Student: The target is a DUF4351 domain-containing protein from a Poribacteria bacterium, possibly just one domain of it.

Target sequence: MRESKFYQRQMEKAARETTLKNTLTVLNRKFPAEAVNALTSEMQNIDDLQRLEQLLIAAAEARNLDTFTQMLHESEPVGRQQAAN

Starting antibody Fv, each chain numbered sequentially: VH: DVQLQESGPSLVKPSQTLSLTCSVTGDSITRNSWSWIRKFPGNRLEYMGYVNYRGRIRYNPSLKSRISITRDTSKNQYYLDLNSVTTEDTATYYCANGGVAYWGQGTLVTVSA VL: DIVLTQSPATLSVTPGNSVSLSCRASQSVSKLLHWYQQKSHESPRLLIKYTTVRVSGIPSRFRGRGRGTRFRLSINSVETEDFGMYFCQQTYRFPYTFGGGTKLEIK

In silico complex, binder last:
Amino acid sequence: MRESKFYQRQMEKAARETTLKNTLTVLNRKFPAEAVNALTSEMQNIDDLQRLEQLLIAAAEARNLDTFTQMLHESEPVGRQQAAN
Amino acid sequence: DVQLQESGPSLVKPSQTLSLTCSVTGDSITRNSWSWIRKFPGNRLEYMGYVNYRGRIRYNPSLKSRISITRDTSKNQYYLDLNSVTTEDTATYYCANGGVAYWGQGTLVTVSA
Amino acid sequence: DIVLTQSPATLSVTPGNSVSLSCRASQSVSKLLHWYQQKSHESPRLLIKYTTVRVSGIPSRFRGRGRGTRFRLSINSVETEDFGMYFCQQTYRFPYTFGGGTKLEIK
Repeated sequence: MRESKFYQRQMEKAARETTLKNTLTVLNRKFPAEAVNALTSEMQNIDDLQRLEQLLIAAAEARNLDTFTQMLHESEPVGRQQAAN
Repeated sequence: DVQLQESGPSLVKPSQTLSLTCSVTGDSITRNSWSWIRKFPGNRLEYMGYVNYRGRIRYNPSLKSRISITRDTSKNQYYLDLNSVTTEDTATYYCANGGVAYWGQGTLVTVSA
Repeated sequence: DIVLTQSPATLSVTPGNSVSLSCRASQSVSKLLHWYQQKSHESPRLLIKYTTVRVSGIPSRFRGRGRGTRFRLSINSVETEDFGMYFCQQTYRFPYTFGGGTKLEIK
């Protein structure tokens, strides 16, 4: 039981790291590396796998980095989001 | 290849609603973000808001209850409505894509009695 | 809101000389700082995206640098067609904001 929860945490950590790596790989293929690097530390702090997976999709779909940055900031967890007016 | 063209009235009376259309050619509006930007007399630029490629909208808080941005994907157009205008809303209005690489030519809207 | 302060407000230059325009942000905008040129009665023209990336068709005499809160646009060997207004814009945090502009004029 304790070992199963530890294994689940390690699998989730590996999935987050892989999804982040893939997201950065897509962004670096499409956009200037120095601009993508500007977002990397912000993205490294994301611990929600579903949010990272949605950002991977956004990286593939975005026509420009500003559009991706909009998605990054719109997808922030509840409690950090600014009220949209 | 991408072209944006603003259309709408050039004169609006105070307290009325300013309504503008941006017609987009050379790209589908479902594939990009689209914005409205205005330039006041005296060269001050203001980013008014956008609709993202998934249809979500954000407005500059300075305009909050007065502004509406909508789109019609079948016409490949998006729209600006600005309610309760005053002479301070006199400006050149531009539509632009996400990344703001392509701008329309701009349309001067004068708010005057 | 992130305030962008451009300086100087006006910059007089003899063609052939080089200039540097400043844009300072009230808080970090990372590298998401862009430069536009606007001539009288025209739409703004994007020159540089993401601090350093020239848009296709922009001459190499235009160069951008900076990060965080301090940014510059350099124009080497200014040409007569370069005179006009220059604006910086940040797209790091909504609402996106523009600087007040620098007018580049003939000396």

Tutor: All structures and outcomes here are computed predictions, with no binding measurements behind them.

Student: What happens with H:Asn32 to Asp and H:Val100 to Phe? H:Asn32 hydrogen-bonds to target Asn64, while H:Val100 has no stable contact.

Tutor: This variant is a better predicted binder and becomes the current lead. H:Asp32 bonds to both Asn64 and Thr67, and H:Phe100 grazes Asp66. A carboxylate accepting hydrogen bonds from two neighbors may anchor the loop, though either substitution could be responsible.

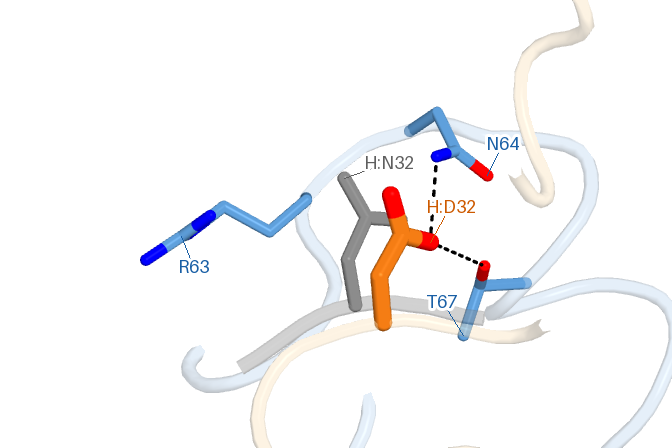
H:Asn32 to Asp near target Arg63, Asn64 and Thr67, with the old side chain gray, the new orange and the target blue. These views use one predicted model apiece and draw its polar contacts as dashes; a bond that most other predictions lack is treated as absent in the text.

Student: What about L:Tyr50 to Thr with L:Tyr92 to Ile? L:Tyr50 lies against target Pro32, Ala35 and Leu65 and bonds to the Leu65 backbone. L:Tyr92 only brushes Ala38 and His73.

Tutor: The calculation strongly disfavors the pair. No reliable binding arrangement emerges, so new contacts cannot be read. Threonine is probably too short to cover that nonpolar patch, but L:Ile92 may contribute.

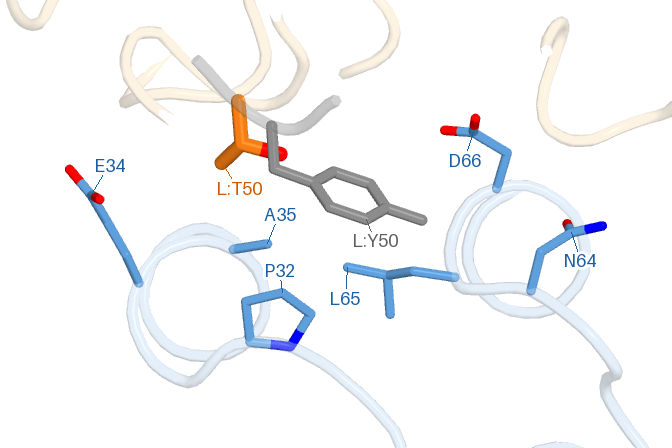
L:Tyr50 to Thr, with target Pro32, Ala35, Leu65 and Asp66.

Student: And H:Ser33 to Asn with L:Thr91 to Ile? The serine hydrogen-bonds to target Gln70, and the threonine touches and bonds to Asp66.

Tutor: That is predicted to be beneficial, and both carry forward. H:Asn33 keeps the Gln70 bond and also rests on Thr67, while L:Ile91 only skims Asp66, Thr69 and His73. Nearby, H:Phe100 settles against Asp66 and the H:Gly99 backbone bonds to Asn64. A snugger overall fit may explain the gain.

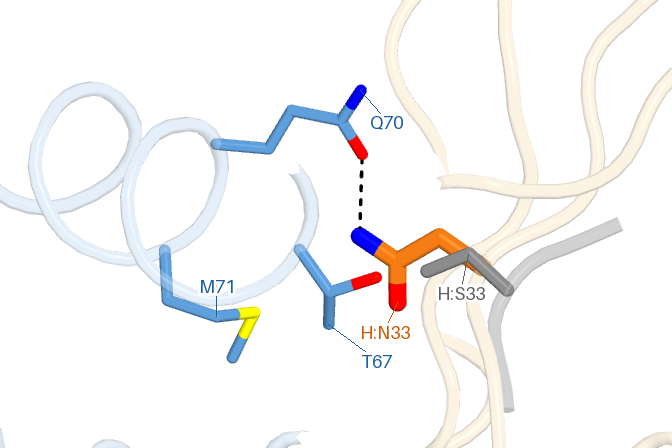
H:Ser33 to Asn beside target Thr67, Gln70 and Met71.

Student: Suppose we take L:Tyr50 to Asn and L:Thr52 to Leu. The tyrosine now covers target Ala35, Leu65 and Asp66, bonding to the latter two backbones and Thr69. The threonine bonds to Glu34.

Tutor: You get a much poorer predicted binder. L:Asn50 retains only Ala35, L:Leu52 hardly reaches Glu34, and the salt bridge from L:Lys49 to Asp66 disappears. Both small replacements for L:Tyr50 suggest that its ring matters, although neither comes alone.

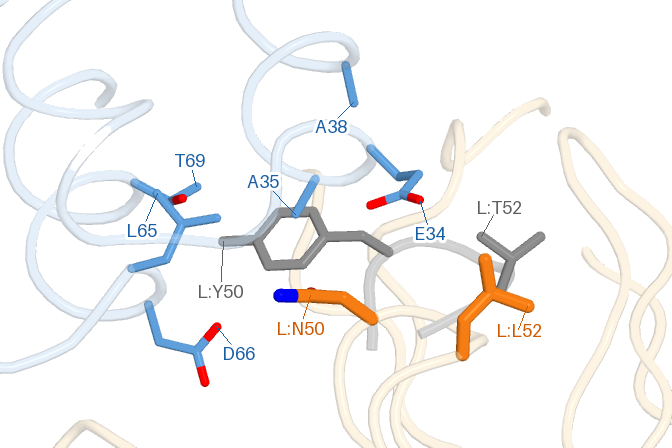
L:Tyr50 to Asn and L:Thr52 to Leu, with target Glu34, Ala35, Leu65, Asp66 and Thr69.

Student: How about H:Phe100 to Leu and L:Arg93 to His? The ring leans on target Asp66, and the arginine pairs with Glu76.

Tutor: The predicted effect is neutral, so the current lead stays. Neither new residue holds a lasting contact. The H:Gly98 backbone gains a bond to Gln70 as H:Gly99 loses its bond to Asn64. Apparently the old contacts are dispensable or compensated.

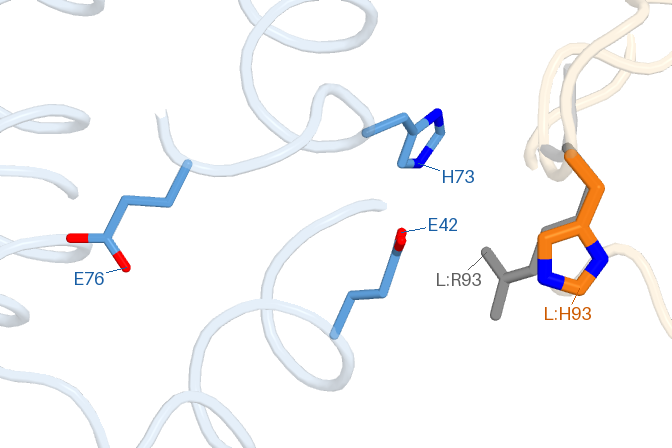
L:Arg93 to His near target Glu42, His73 and Glu76.

Student: What do H:Tyr53 to Glu and H:Gly99 to Phe do? H:Tyr53 bonds to target Glu61 and nestles against it, Thr67 and Met71. H:Gly99 has that backbone bond to Asn64.

Tutor: They are predicted to be highly deleterious. H:Glu53 keeps just a faint touch on Thr67. H:Phe99 meets Asp66, Thr69 and Gln70, but the Asn64 bond goes, as does neighboring packing on Met71. Repulsion from Glu61 and crowding by the new ring are both plausible causes.

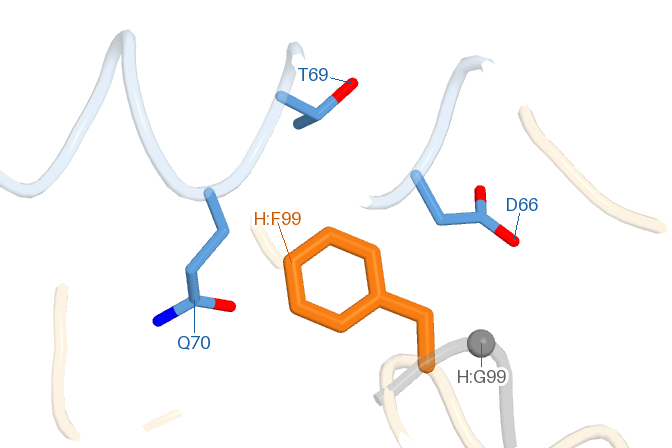
H:Gly99 to Phe near target Asp66, Thr69 and Gln70, with the old binder overlaid on the new pose.

Student: And H:Tyr53 to Arg with H:Tyr59 to His? The first has those same Glu61, Thr67 and Met71 contacts, and the second has no regular partner.

Tutor: This variant is disfavored by the calculation. H:Arg53 forms a salt bridge with Glu61 and still touches Thr67, but loses Met71. H:His59 stays unengaged. Complementary charge seems not to replace an aromatic face against methionine.

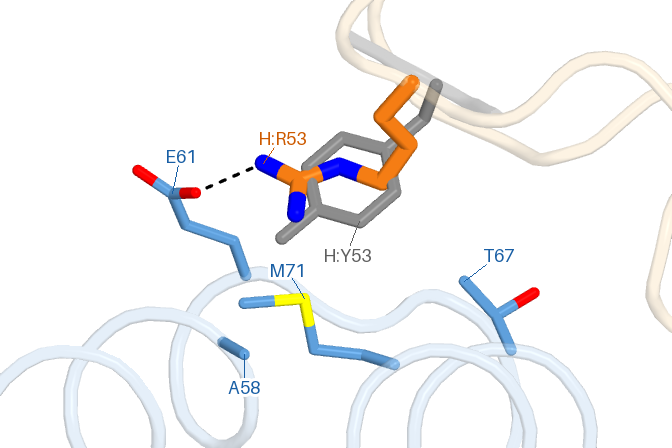
H:Tyr53 to Arg among target Ala58, Glu61, Thr67 and Met71.

Student: What of H:Asp32 to Tyr with L:Val53 to Thr? The aspartate bonds to target Asn64 and Thr67, and the valine sits against Pro32 and Glu34.

Tutor: The result is a far poorer predicted binder, which cannot be placed on the target with confidence. Tyrosine may be too bulky for the aspartate's polar niche, and threonine makes a nonpolar contact more polar. Their effects cannot be separated.

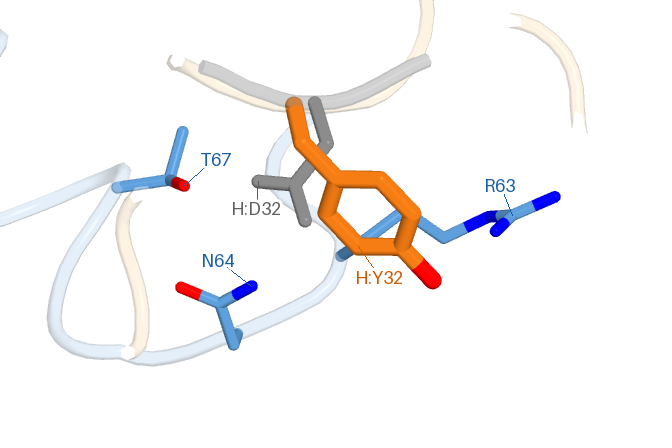
H:Asp32 to Tyr near target Arg63, Asn64 and Thr67, with the variant overlaid on the earlier pose.

Student: Consider H:Arg54 to Asn and H:Ile57 to Asp. The arginine pairs with target Glu61 and lies on Met71, while the isoleucine brushes Arg80 and Gln81.

Tutor: The calculation disfavors them. H:Asn54 loses the salt bridge and scarcely meets Met71, and H:Asp57 only grazes Arg80. Arginine likely suits this spot by offering both a positive tip and a long stem for packing.

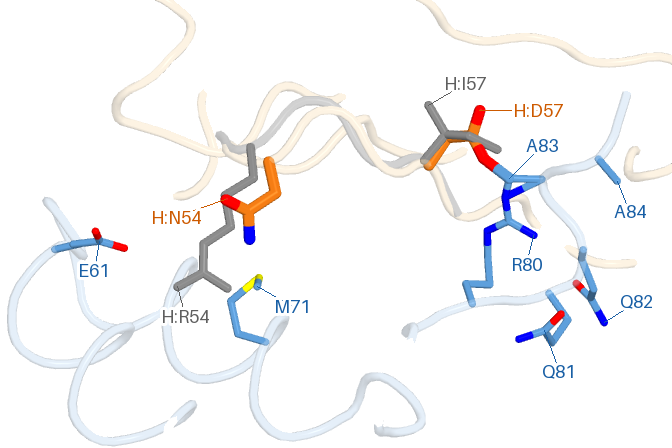
H:Arg54 to Asn and H:Ile57 to Asp, with target Glu61, Met71 and Arg80 through Ala84.

Student: How do H:Asn52 to Ser and L:Tyr96 to Glu fare? H:Asn52 touches target Met71 and bonds to Glu74. L:Tyr96 contacts Gln70 and His73, bonding to the histidine.

Tutor: They give a better predicted binder, which becomes the current lead. H:Ser52 keeps only light contact, but L:Glu96 and the framework's H:Tyr47 both bond to Gln70. L:Lys31 gains a salt bridge to Glu34, while L:Lys49 loses its own to Asp66 and L:Tyr50 gives up some bonds. Better pairing of the Gln70 amide may outweigh those losses.

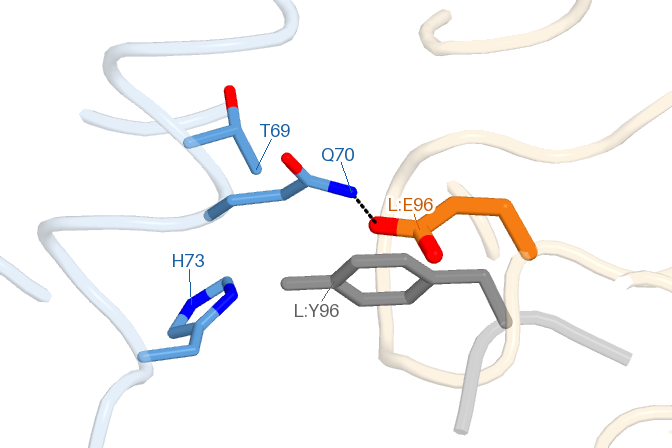
L:Tyr96 to Glu beside target Thr69, Gln70 and His73.

Student: What if we restore two starting residues, with H:Asp32 to Asn and H:Asn33 to Ser? They currently bond to target Asn64, Thr67 and Gln70.

Tutor: That is predicted to be severely deleterious, and no trustworthy pose remains. The starting design accommodates both residues, so the current lead may have come to depend on at least one of their replacements.

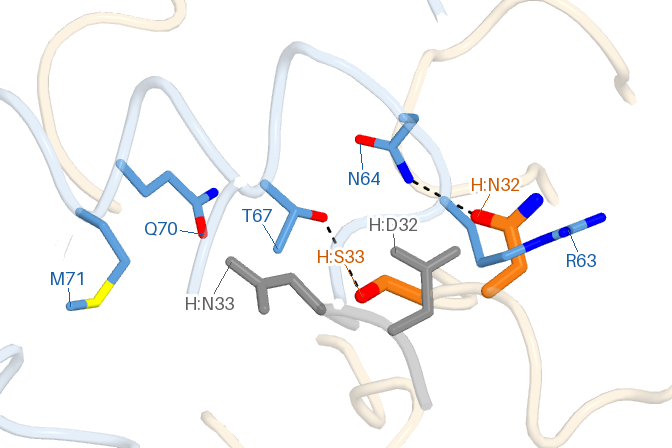
H:Asp32 to Asn and H:Asn33 to Ser, with target Asn64, Thr67 and Gln70.

Student: And H:Asn33 to Ser with L:Tyr92 to Phe? H:Asn33 touches target Thr67 and bonds to Gln70, and the L:Tyr92 backbone bonds to His73.

Tutor: Predicted binding is about unchanged, and neither is kept. H:Ser33 bonds to Thr67 instead, and L:Phe92 preserves the backbone bond, which needs no hydroxyl. Since serine is tolerated here, losing H:Asp32 probably drives the previous result, perhaps only in combination.

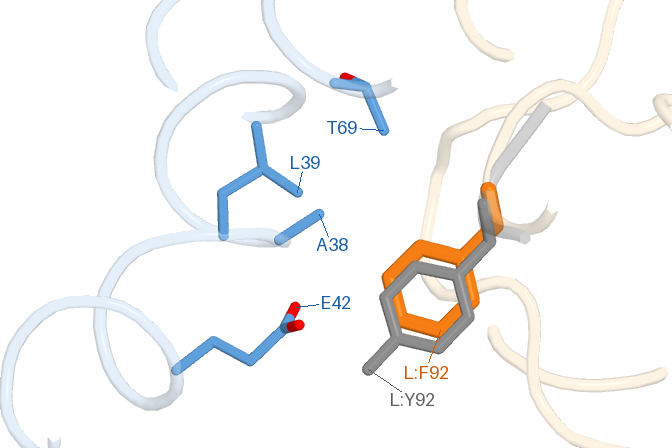
L:Tyr92 to Phe near target Ala38, Leu39, Glu42 and Thr69.

Student: What about L:His34 to Arg and L:Ile91 to Thr? Both meet target Asp66, the histidine by a hydrogen bond and the isoleucine by packing.

Tutor: The pair is heavily disfavored by the calculation. L:Arg34 forms a salt bridge with Asp66 and L:Thr91 bonds to it, yet H:Phe100 loses Asp66 and L:Leu32 loses Ala35 and Ala38. Earlier leads accommodate L:Thr91, so the long arginine may be wedging the surfaces apart.

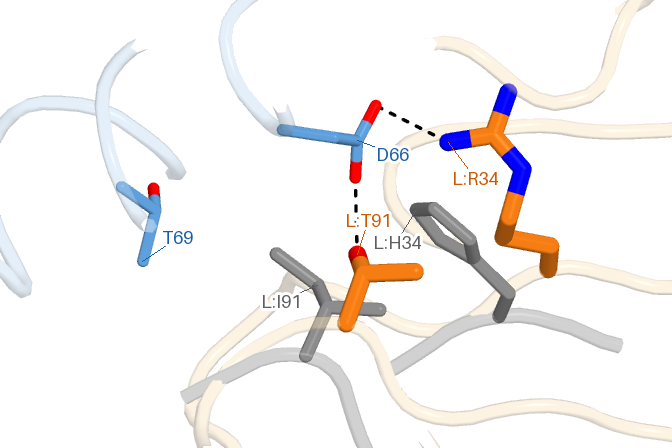
L:His34 to Arg and L:Ile91 to Thr, with target Asp66 and Thr69.

Student: Take H:Arg31 to Ser with L:Arg93 to Tyr. H:Arg31 lies against target Arg63 despite their like charges. L:Arg93 now pairs with Glu42 and bonds to His73.

Tutor: These are predicted to be neutral, leaving the current lead in place. H:Ser31 bonds to Arg63. L:Tyr93 has no persistent contact, but L:Tyr92 picks up Glu42 and packs against His73. Relieved repulsion and the neighbor's help may offset the lost salt bridge.

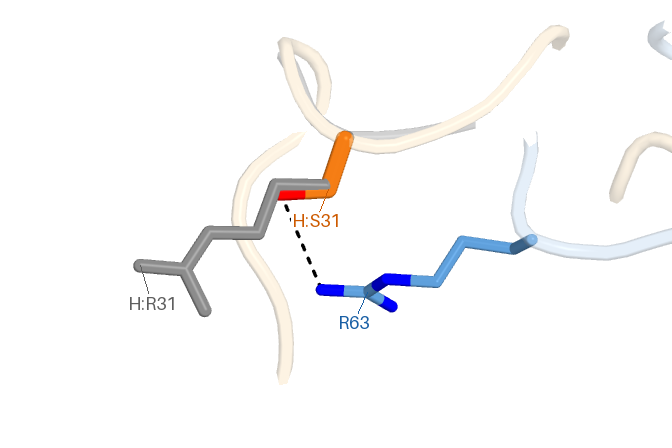
H:Arg31 to Ser beside target Arg63.

Student: And H:Gly55 to Val with L:Leu32 to Phe? The glycine bonds backbone to backbone with target Ala83, and the leucine fits against Ala35, Ala38 and Leu39.

Tutor: This is a markedly poorer predicted binder. Neither new residue keeps a stable contact, and L:Ser30 loses Ala38. Phenylalanine may overfill the leucine's space, or valine may distort a turn that needs glycine.

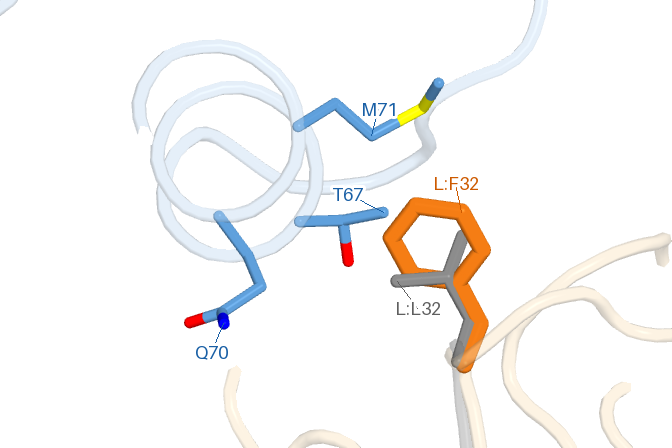
L:Leu32 to Phe with target Thr67, Gln70 and Met71, the old binder overlaid on the new pose.

Student: Which design comes out best overall?

Tutor: The one carrying H:Asp32, H:Asn33, H:Ser52, H:Phe100, L:Ile91 and L:Glu96. It is a far better predicted binder than the start, with a confidently modelled interface.

Its sequence: VH: DVQLQESGPSLVKPSQTLSLTCSVTGDSITRDNWSWIRKFPGNRLEYMGYVSYRGRIRYNPSLKSRISITRDTSKNQYYLDLNSVTTEDTATYYCANGGFAYWGQGTLVTVSA VL: DIVLTQSPATLSVTPGNSVSLSCRASQSVSKLLHWYQQKSHESPRLLIKYTTVRVSGIPSRFRGRGRGTRFRLSINSVETEDFGMYFCQQIYRFPETFGGGTKLEIK

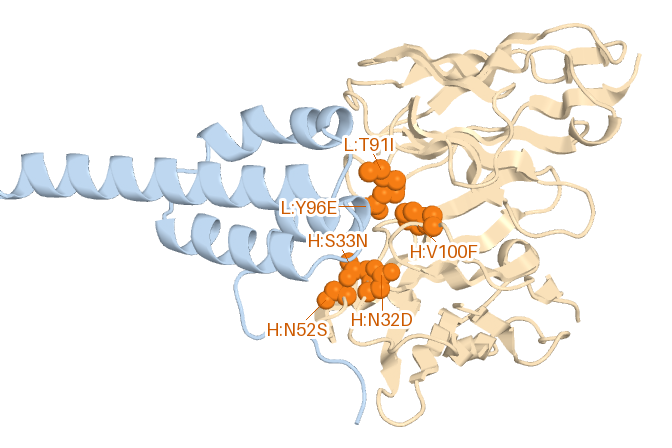
The whole final complex, with the target pale blue, the binder pale orange and side chains that differ from the start as orange spheres.

Student: So what does this target want from a binder?

Tutor: Substitutions come in pairs, so individual roles are inferred. The predictions favor compact hydrogen-bonding partners for target Asn64, Thr67 and Gln70, especially H:Asp32, supported by H:Asn33 and L:Glu96. They favor aromatic H:Tyr53 and long, positive H:Arg54 over Glu61 and Met71. The nonpolar patch of Pro32, Ala35, Ala38, Leu39 and Leu65 suits L:Tyr50 and L:Leu32 together, while Asp66 suits L:His34 with L:Ile91 packed alongside. H:Arg31, H:Phe100 and L:Arg93 appear more replaceable.

The predictions argue against shrinking L:Tyr50, putting an acid next to Glu61, or adding bulk at H:Asp32, H:Gly55, H:Gly99, L:Leu32 or L:His34. They also caution against gaining a salt bridge at the cost of the surrounding packing.